# A nanobody against an archaeal GIY-YIG nuclease family protein

This site on the GIY-YIG nuclease family protein from Candidatus Bathyarchaeota archaeon posed a mixed chemical problem. Nonpolar helix side chains lay beside acidic groups, a polar loop and exposed backbone, so a binder had to cover greasy surface while replacing the hydrogen bonds that polar atoms would otherwise make with water. All structures and binding outcomes here are predictions, with no affinity measurements behind them.

Target sequence: MKTMCVGIKSVKSVLSALEMISDIKGYYVLLIYMKANKQISVGKLGVKNFEKGYYVYTGSALGKGALSLGGRIRRHIRKQKTKKWHVDYLLSDENASVKAVVAGTAEQKMECKINKCLKEVFYAKISIMGFGSSDCTENCCSHLLFLGRTYKVVDRIISSLLREVNGDIYVLRFR

Starting nanobody: QVQLVESGGGLVQPGRSLRLSCAASGYDFSYIRMAWYRQAPGKQRELVASIFAGRPPKYADSVKGRFTISRDNGKNTVYLQMNSLKPEDTAVYYCNVGRRSYWGQGTQVTVSS

In silico complex, binder last:
Amino acid sequence: MKTMCVGIKSVKSVLSALEMISDIKGYYVLLIYMKANKQISVGKLGVKNFEKGYYVYTGSALGKGALSLGGRIRRHIRKQKTKKWHVDYLLSDENASVKAVVAGTAEQKMECKINKCLKEVFYAKISIMGFGSSDCTENCCSHLLFLGRTYKVVDRIISSLLREVNGDIYVLRFR
Amino acid sequence: QVQLVESGGGLVQPGRSLRLSCAASGYDFSYIRMAWYRQAPGKQRELVASIFAGRPPKYADSVKGRFTISRDNGKNTVYLQMNSLKPEDTAVYYCNVGRRSYWGQGTQVTVSS
Repeated sequence: MKTMCVGIKSVKSVLSALEMISDIKGYYVLLIYMKANKQISVGKLGVKNFEKGYYVYTGSALGKGALSLGGRIRRHIRKQKTKKWHVDYLLSDENASVKAVVAGTAEQKMECKINKCLKEVFYAKISIMGFGSSDCTENCCSHLLFLGRTYKVVDRIISSLLREVNGDIYVLRFR
Repeated sequence: QVQLVESGGGLVQPGRSLRLSCAASGYDFSYIRMAWYRQAPGKQRELVASIFAGRPPKYADSVKGRFTISRDNGKNTVYLQMNSLKPEDTAVYYCNVGRRSYWGQGTQVTVSS
């Protein structure tokens, strides 16, 4: 029995993209959807309220192997993992799902620049102070931005990145 | 599986034209650099042309003004229009995407009397 449909083709496309960015340095933007309001314990940040709606999380992947773009993204889409980063606590919750990843190649840290750009483009709200921003030198209050309900998020992220950064852009869409 | 299939090579006389195609599958390469490389016998593979979304194409000096790279994202295909061909253009032409580890099988271009 084959499960060869649009969803299966989408999974193969995601696996192909992850292979292409294995051991590549860069940045990534996770498009996250919370299907309900929920309180989640976020490590040392404590219990935080998450509103229903879309979020974007911006991160860096400047290492090799597990710390490369492919490694970091594989970790983020996996439900079973030892929680290390703030975003791990959010993504392990049953109400949270990653809808897409937009990743780009870069040799230097870009996450703060991209986070600031996306905050402006989406008129985004800071939902959790200090989320994912402990290494930030650009005075970002948070690398997790709340978008609420909005449209064409992936396309708007891509357009923003084409303006702001050089390098390849990989788009992974999940069902 | 990412697959790249080149076509359009052949034997042509100097001064003539050829159009190479590279059909890509397994991923949508709209926002990823696509390129043509070539390798003549006994020589190292060299960049011929590259194209990236939202930026002007880049060309090797030896082909500038004669070759044009273009892409059709709807067909997930990159093209190389090769005009005013010279014997020095004789090589196997390879399609490449993103990192250099993804290559097609190559298509032979021979420019000879």

Numbering is sequential along each chain and follows no antibody scheme. Initially, the nanobody's CDR1 stretched from the target helix carrying Ser16 and Met20 to the target's Asp168–Val171 segment. CDR2 met the loop around target Asn166, and CDR3 reached target Met20. Each mutant was built on, and compared with, the best design so far, called the working design.

## The CDR1 aromatics and their flanks

Tyr31Ile + Arg55Glu was predicted to impair binding severely. In CDR1, Tyr31 had rested against target Ile158, Leu162 and Ile169, while Arg55 in CDR2 had hydrogen-bonded to target Asn166 and the Val165 backbone. The mutant could not be placed reliably. Losing the ring or replacing a hydrogen-bond donor with a carboxylate could each have been responsible.

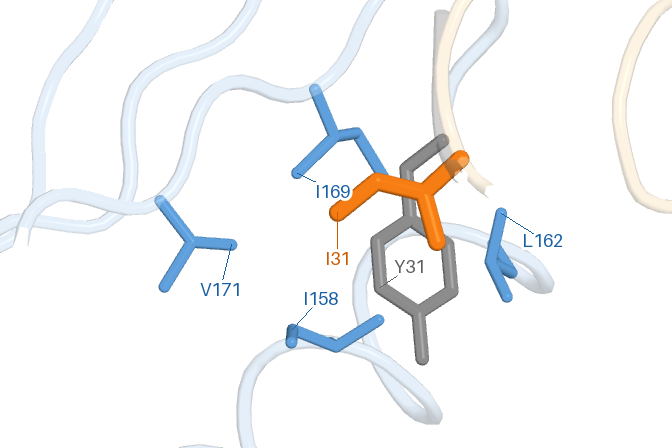
Tyr31Ile laid onto the earlier pose, with the old side chain gray, the new one orange and target Ile158, Leu162, Ile169 and Val171 blue. The close-ups each come from a single predicted structure, whose polar contacts are dashed; only those that persist from model to model count as bonds in the text.

Tyr102Val, in CDR3, was computed to be unfavorable. The tyrosine had lain against target Met20, and with valine no dependable binding mode emerged. A short, branched side chain probably could not cover the methionine as a ring did.

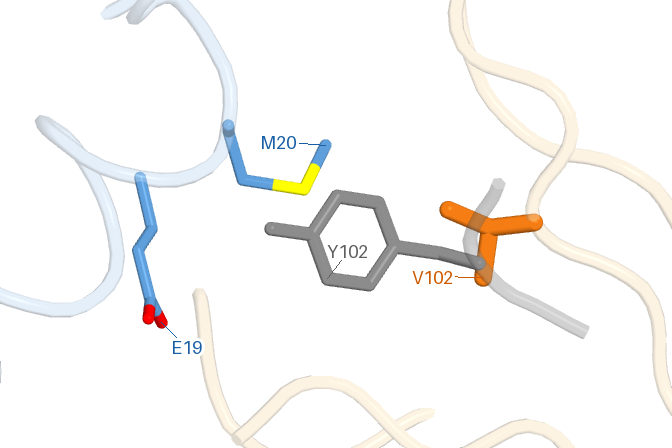
Tyr102Val beside target Glu19 and Met20.

Tyr27Met, in CDR1, was predicted to destabilize the complex. Tyr27 had contacted target Ala17, Met20 and Tyr170 and hydrogen-bonded to the Val171 backbone. The mutant's placement was uncertain, but methionine offers neither a flat ring nor a hydroxyl, which suggested that hydrophobicity alone was insufficient here.

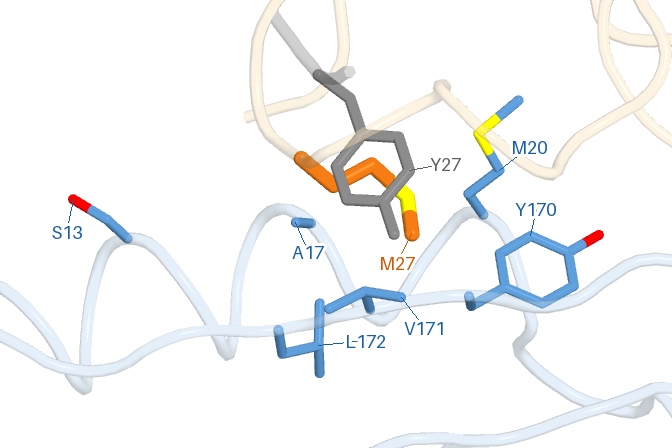
Tyr27Met among target Ala17, Met20, Tyr170 and Val171.

## CDR1 at target Asp168

Arg33Thr was predicted to improve binding. Position 33 kept its backbone hydrogen bond to target Asp168, and the threonine side chain now bonded to that residue as well. A short hydroxyl donor apparently suited the spacing better than a long arginine, despite the latter's complementary charge. Elsewhere, binder Phe52 gained contact with target Leu162, binder Tyr102 bonded to target Glu19, and binder Tyr27 traded target Tyr170 for Ser16. This mutant became the working design.

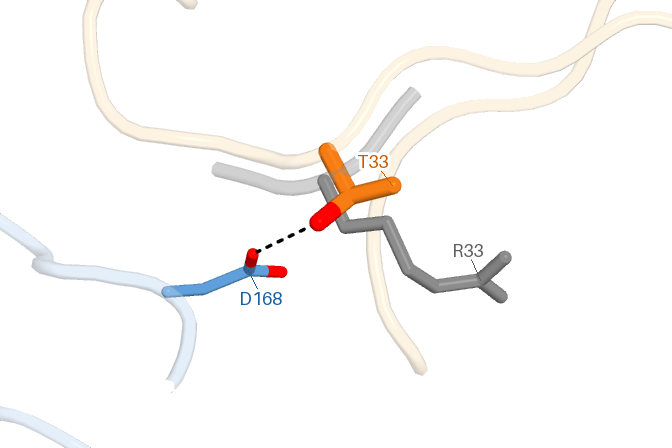
Arg33Thr next to target Asp168.

Ile32Trp + Arg100Tyr was computed to be strongly unfavorable. Ile32 in CDR1 had fitted against target Asp168 and Tyr170, whereas Arg100 in CDR3 had only grazed target Asp23. No trustworthy pose remained. Crowding by the large indole was a plausible cause, although neither substitution was tested alone.

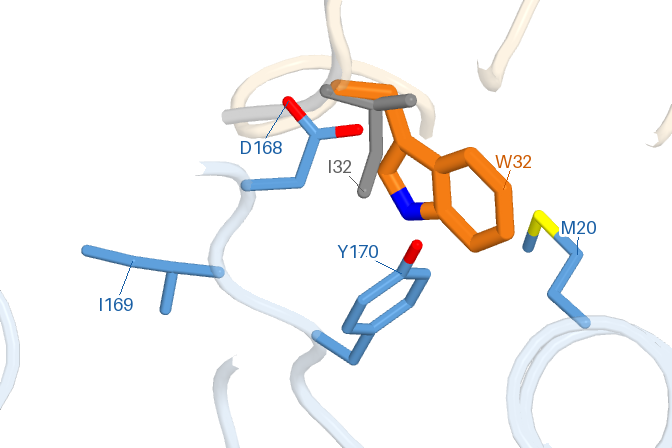
Ile32Trp overlaid on the earlier pose, with target Met20, Asp168, Ile169 and Tyr170.

## The Ser16–Met20 helix and its surroundings

Tyr27Trp + Tyr31Arg was predicted to destabilize the complex greatly. Binder Tyr27 had lined the target helix from Ser13 to Met20 while bonding to the Val171 backbone, and binder Tyr31 had covered the nonpolar patch around target Leu162. The mutant had no well-defined position. Tryptophan may have fitted poorly, and arginine would have brought charge onto a hydrophobic surface.

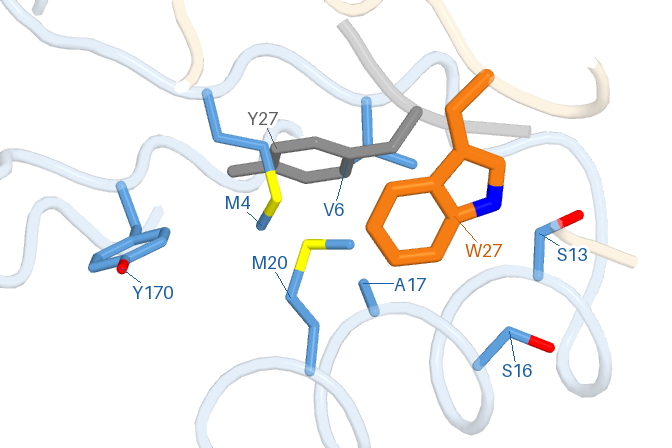
Tyr27Trp with target Ser13, Ser16, Ala17, Met20 and Tyr170.

For Tyr27Arg + Phe52Asn, the prediction was severely impaired binding. Along with Tyr27, this removed the CDR2 ring that had lain over target Leu162, Gly167 and Asp168. New contacts could not be assigned with confidence, but polar replacements presumably covered these surfaces less well than the aromatics.

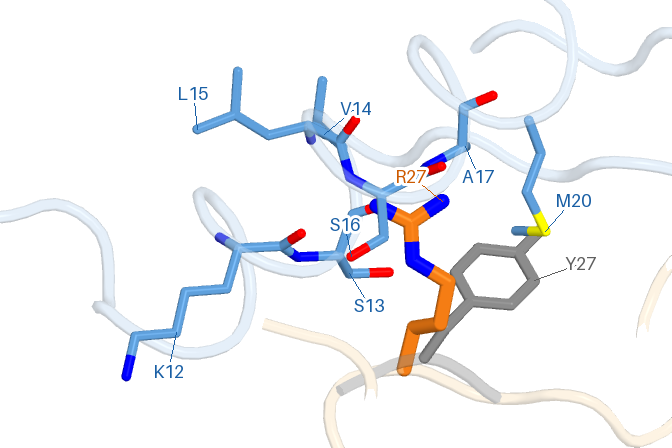
Tyr27Arg superimposed on the earlier pose, near target Ser13, Ser16, Ala17 and Met20.

Ser101Arg, in CDR3, was computed to be highly unfavorable. The serine had made no lasting contact, whereas arginine bonded to the target Met20 backbone and leaned on Ile24. However, the nanobody shifted. Its Val2 and Tyr102 gained interactions with target Met20, and its Tyr27 moved from target Ser16 to Leu172. In CDR2, Phe52 lost target Asp168 and Arg55 lost its bond to the target Val165 backbone. The rearrangement seemed to cost more than the new contacts returned.

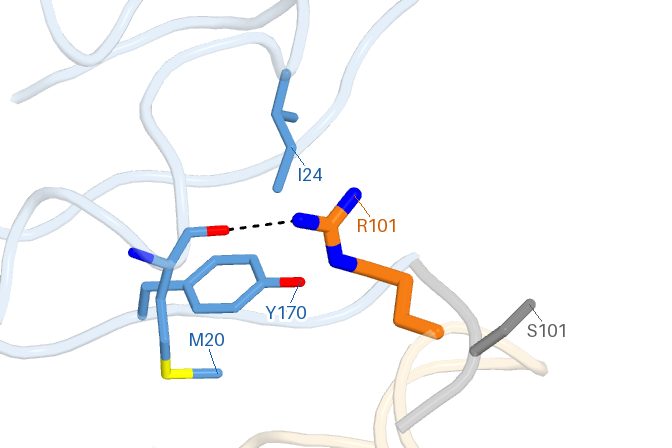
Ser101Arg with the old binder laid onto the new pose, showing target Met20, Ile24 and Tyr170.

Gly26Ser, in CDR1, was predicted to destabilize the complex sharply. The glycine backbone had hydrogen-bonded to target Ser16, and the mutant found no convincing orientation. Serine has the same backbone groups, so the loop may have needed a conformation that glycine adopts more easily.

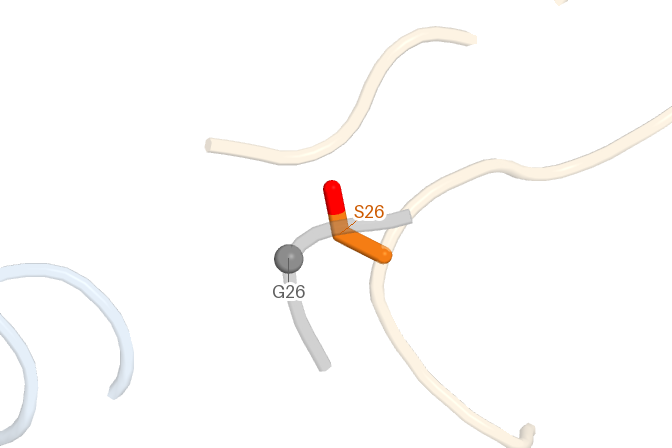
Gly26Ser, with no target residue close enough to be drawn.

Ser30Thr + Arg99Asn was computed to be favorable. Position 30 in CDR1 had no persistent target contact before or after, and position 99 in CDR3 gave up its contact with target Ile24. The contacts therefore did not explain the gain. Both substitutions entered the working design.

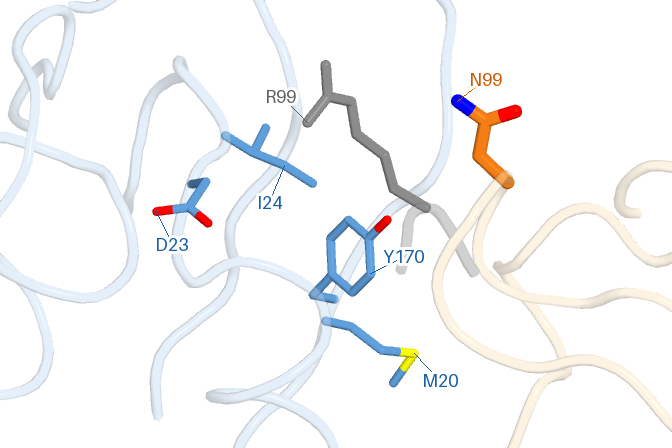
Arg99Asn near target Met20, Asp23, Ile24 and Tyr170.

On this new background, Ser101Arg was predicted to impair binding. Where serine had only brushed target Met20, arginine again bonded to its backbone and touched Ile24. Meanwhile, the hydrogen bonds from binder Gly26 to target Ser16 and from binder Tyr102 to target Glu19 disappeared, which probably outweighed the local gain.

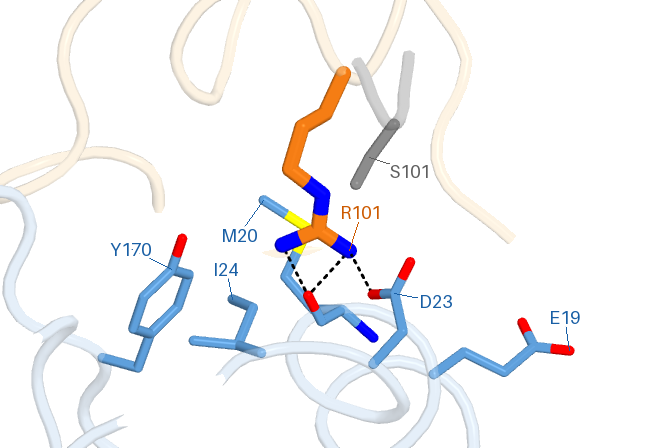
Ser101Arg with target Glu19, Met20, Asp23 and Ile24.

## The Leu162 patch and the adjoining loop

Tyr31Phe was computed to be unfavorable. Phenylalanine preserved the contacts with target Ile158, Leu162 and Ile169, including the backbone-to-backbone hydrogen bond with Ile169. Nothing in these contacts explained why the hydroxyl mattered.

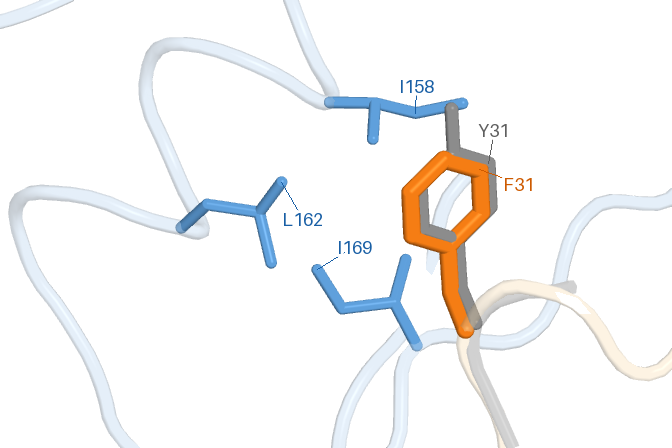
Tyr31Phe against target Ile158, Leu162 and Ile169.

Arg55Leu was predicted to impair binding greatly. In the working design, this CDR2 arginine had hydrogen-bonded to target Asn166 and the Leu162 backbone, while leucine made no sustained contact. The position appeared to need a long donor able to reach oxygen atoms where the helix gave way to the loop.

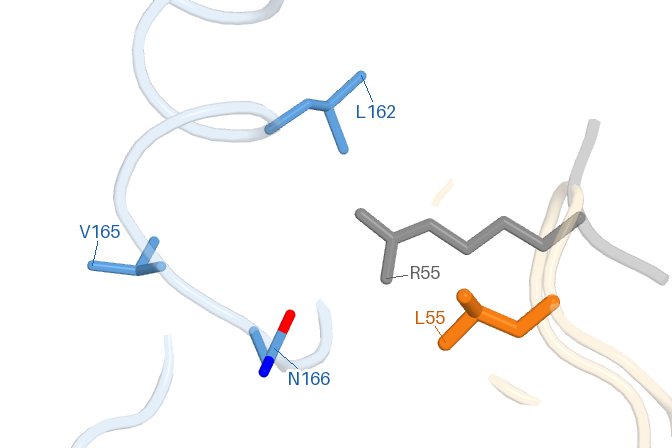
Arg55Leu beside target Leu162, Val165 and Asn166.

With Tyr31Asp + Tyr102Phe, the complex was predicted to be much less stable. No reliable pose was obtained. Aspartate would have set a carboxylate against target Ile158, Leu162 and Ile169, and phenylalanine could not reproduce the bond from binder Tyr102 to target Glu19. Either change may have contributed.

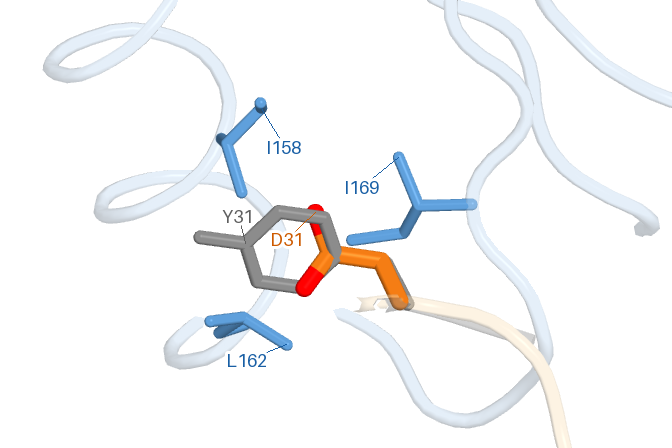
Tyr31Asp laid onto the earlier pose, with target Ile158, Leu162 and Ile169.

## The surface around target Met20 and Tyr170

Tyr27Phe + Phe52Leu + Ser101Ile was computed to be unfavorable. Binder Phe27 contacted target Ala17, Met20, Tyr170 and Leu172 but lacked the bond to Val171. Binder Leu52 retained target Gly167 without reaching Leu162, and Ile101 found no steady partner. The binder's Val2 gained target Met20, but its Gly26, Phe29 and Tyr102 lost their links to target Ser16, Met20 and Glu19, respectively. These scattered losses could not be assigned to any one substitution.

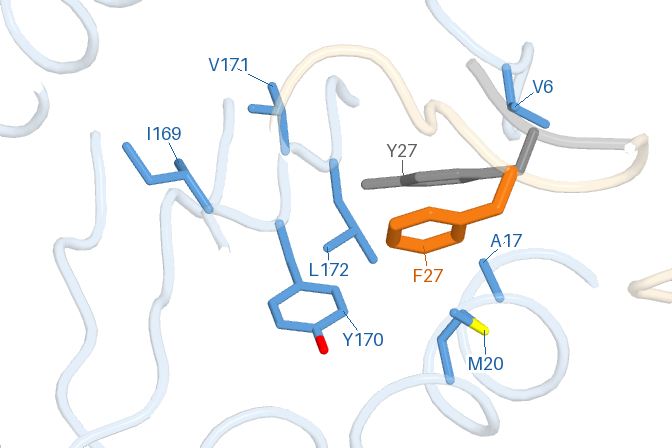
Tyr27Phe among target Ala17, Met20, Tyr170, Val171 and Leu172.

Ala53Val + Gly98Ala + Ser101Arg was predicted to stabilize the complex. Position 53 in CDR2 remained without steady target contact. In CDR3, Gly98 had merely skimmed target Asp168, whereas alanine settled against Met20. Arg101 also lay along target Met20 and now bonded to the Glu19 backbone, with no contacts lost elsewhere. Since Ser101Arg alone had been computed to be unfavorable, its companions may have allowed a better placement or supplied the gain themselves. All three were carried forward.

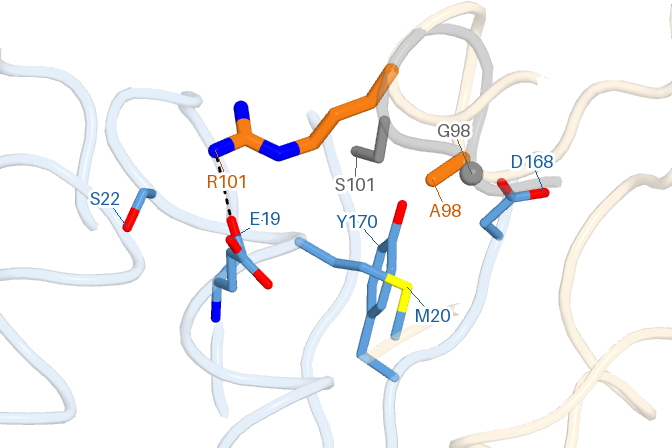
Gly98Ala and Ser101Arg with target Glu19, Met20, Ser22, Asp168 and Tyr170.

Tyr27Asp + Ile32Val was predicted to impair binding severely. The mutant could not be positioned with confidence. Aspartate replaced the ring against target Ser13, Ala17 and Met20 with a short, charged group, and valine trimmed the side chain facing target Asp168 and Tyr170. The charge seemed the harsher change, but the effects were not separated.

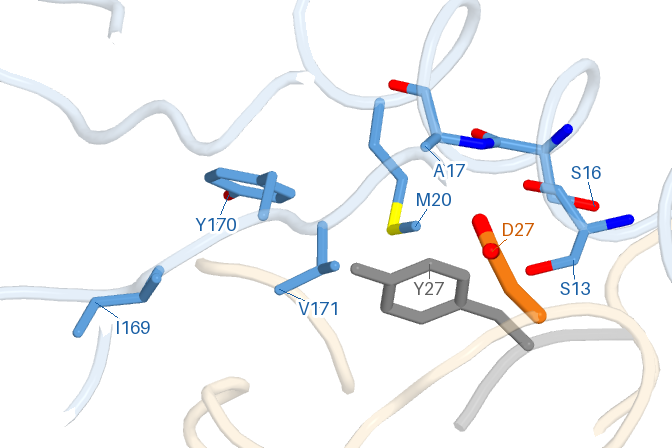
Tyr27Asp overlaid on the earlier pose, near target Ser13, Ala17, Met20 and Val171.

## The whole interface

The best design carried Ser30Thr + Arg33Thr + Ala53Val + Gly98Ala + Arg99Asn + Ser101Arg and was predicted to bind far better than the starting nanobody, with a confidently modelled interface.

Final sequence: QVQLVESGGGLVQPGRSLRLSCAASGYDFTYITMAWYRQAPGKQRELVASIFVGRPPKYADSVKGRFTISRDNGKNTVYLQMNSLKPEDTAVYYCNVANRRYWGQGTQVTVSS

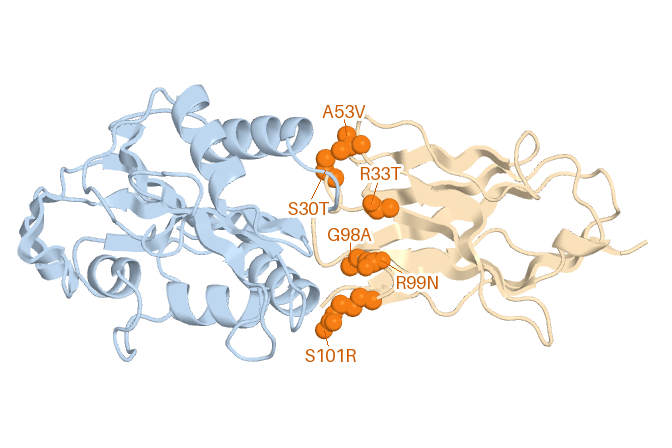
The final complex, with the target pale blue, the binder pale orange and side chains that differ from the start as orange spheres.

The predictions favored a binder anchored through CDR1. That meant glycine at 26, tyrosine at 27 to bridge the target helix and the Val171 backbone, tyrosine at 31 over target Ile158, Leu162 and Ile169, and a short hydroxyl donor at 33 for target Asp168. In CDR2, they favored a long donor, Arg55, near target Asn166. Binder Ile32 and Phe52 supplied nonpolar cover for the adjacent loop, although they were changed only in combinations.

Target Met20 was best surrounded by binder Tyr27, Phe29, Ala98, Arg101 and Tyr102, with the last two also bonding to target Glu19. Arg101 was favored only together with Val53 and Ala98. The predictions argued against removing the tyrosine rings or the Tyr31 hydroxyl, and against adding contacts at the expense of existing hydrogen bonds. On the less direct evidence of combined substitutions, they also disfavored charge at binder positions 27 and 31 and extra bulk at 32.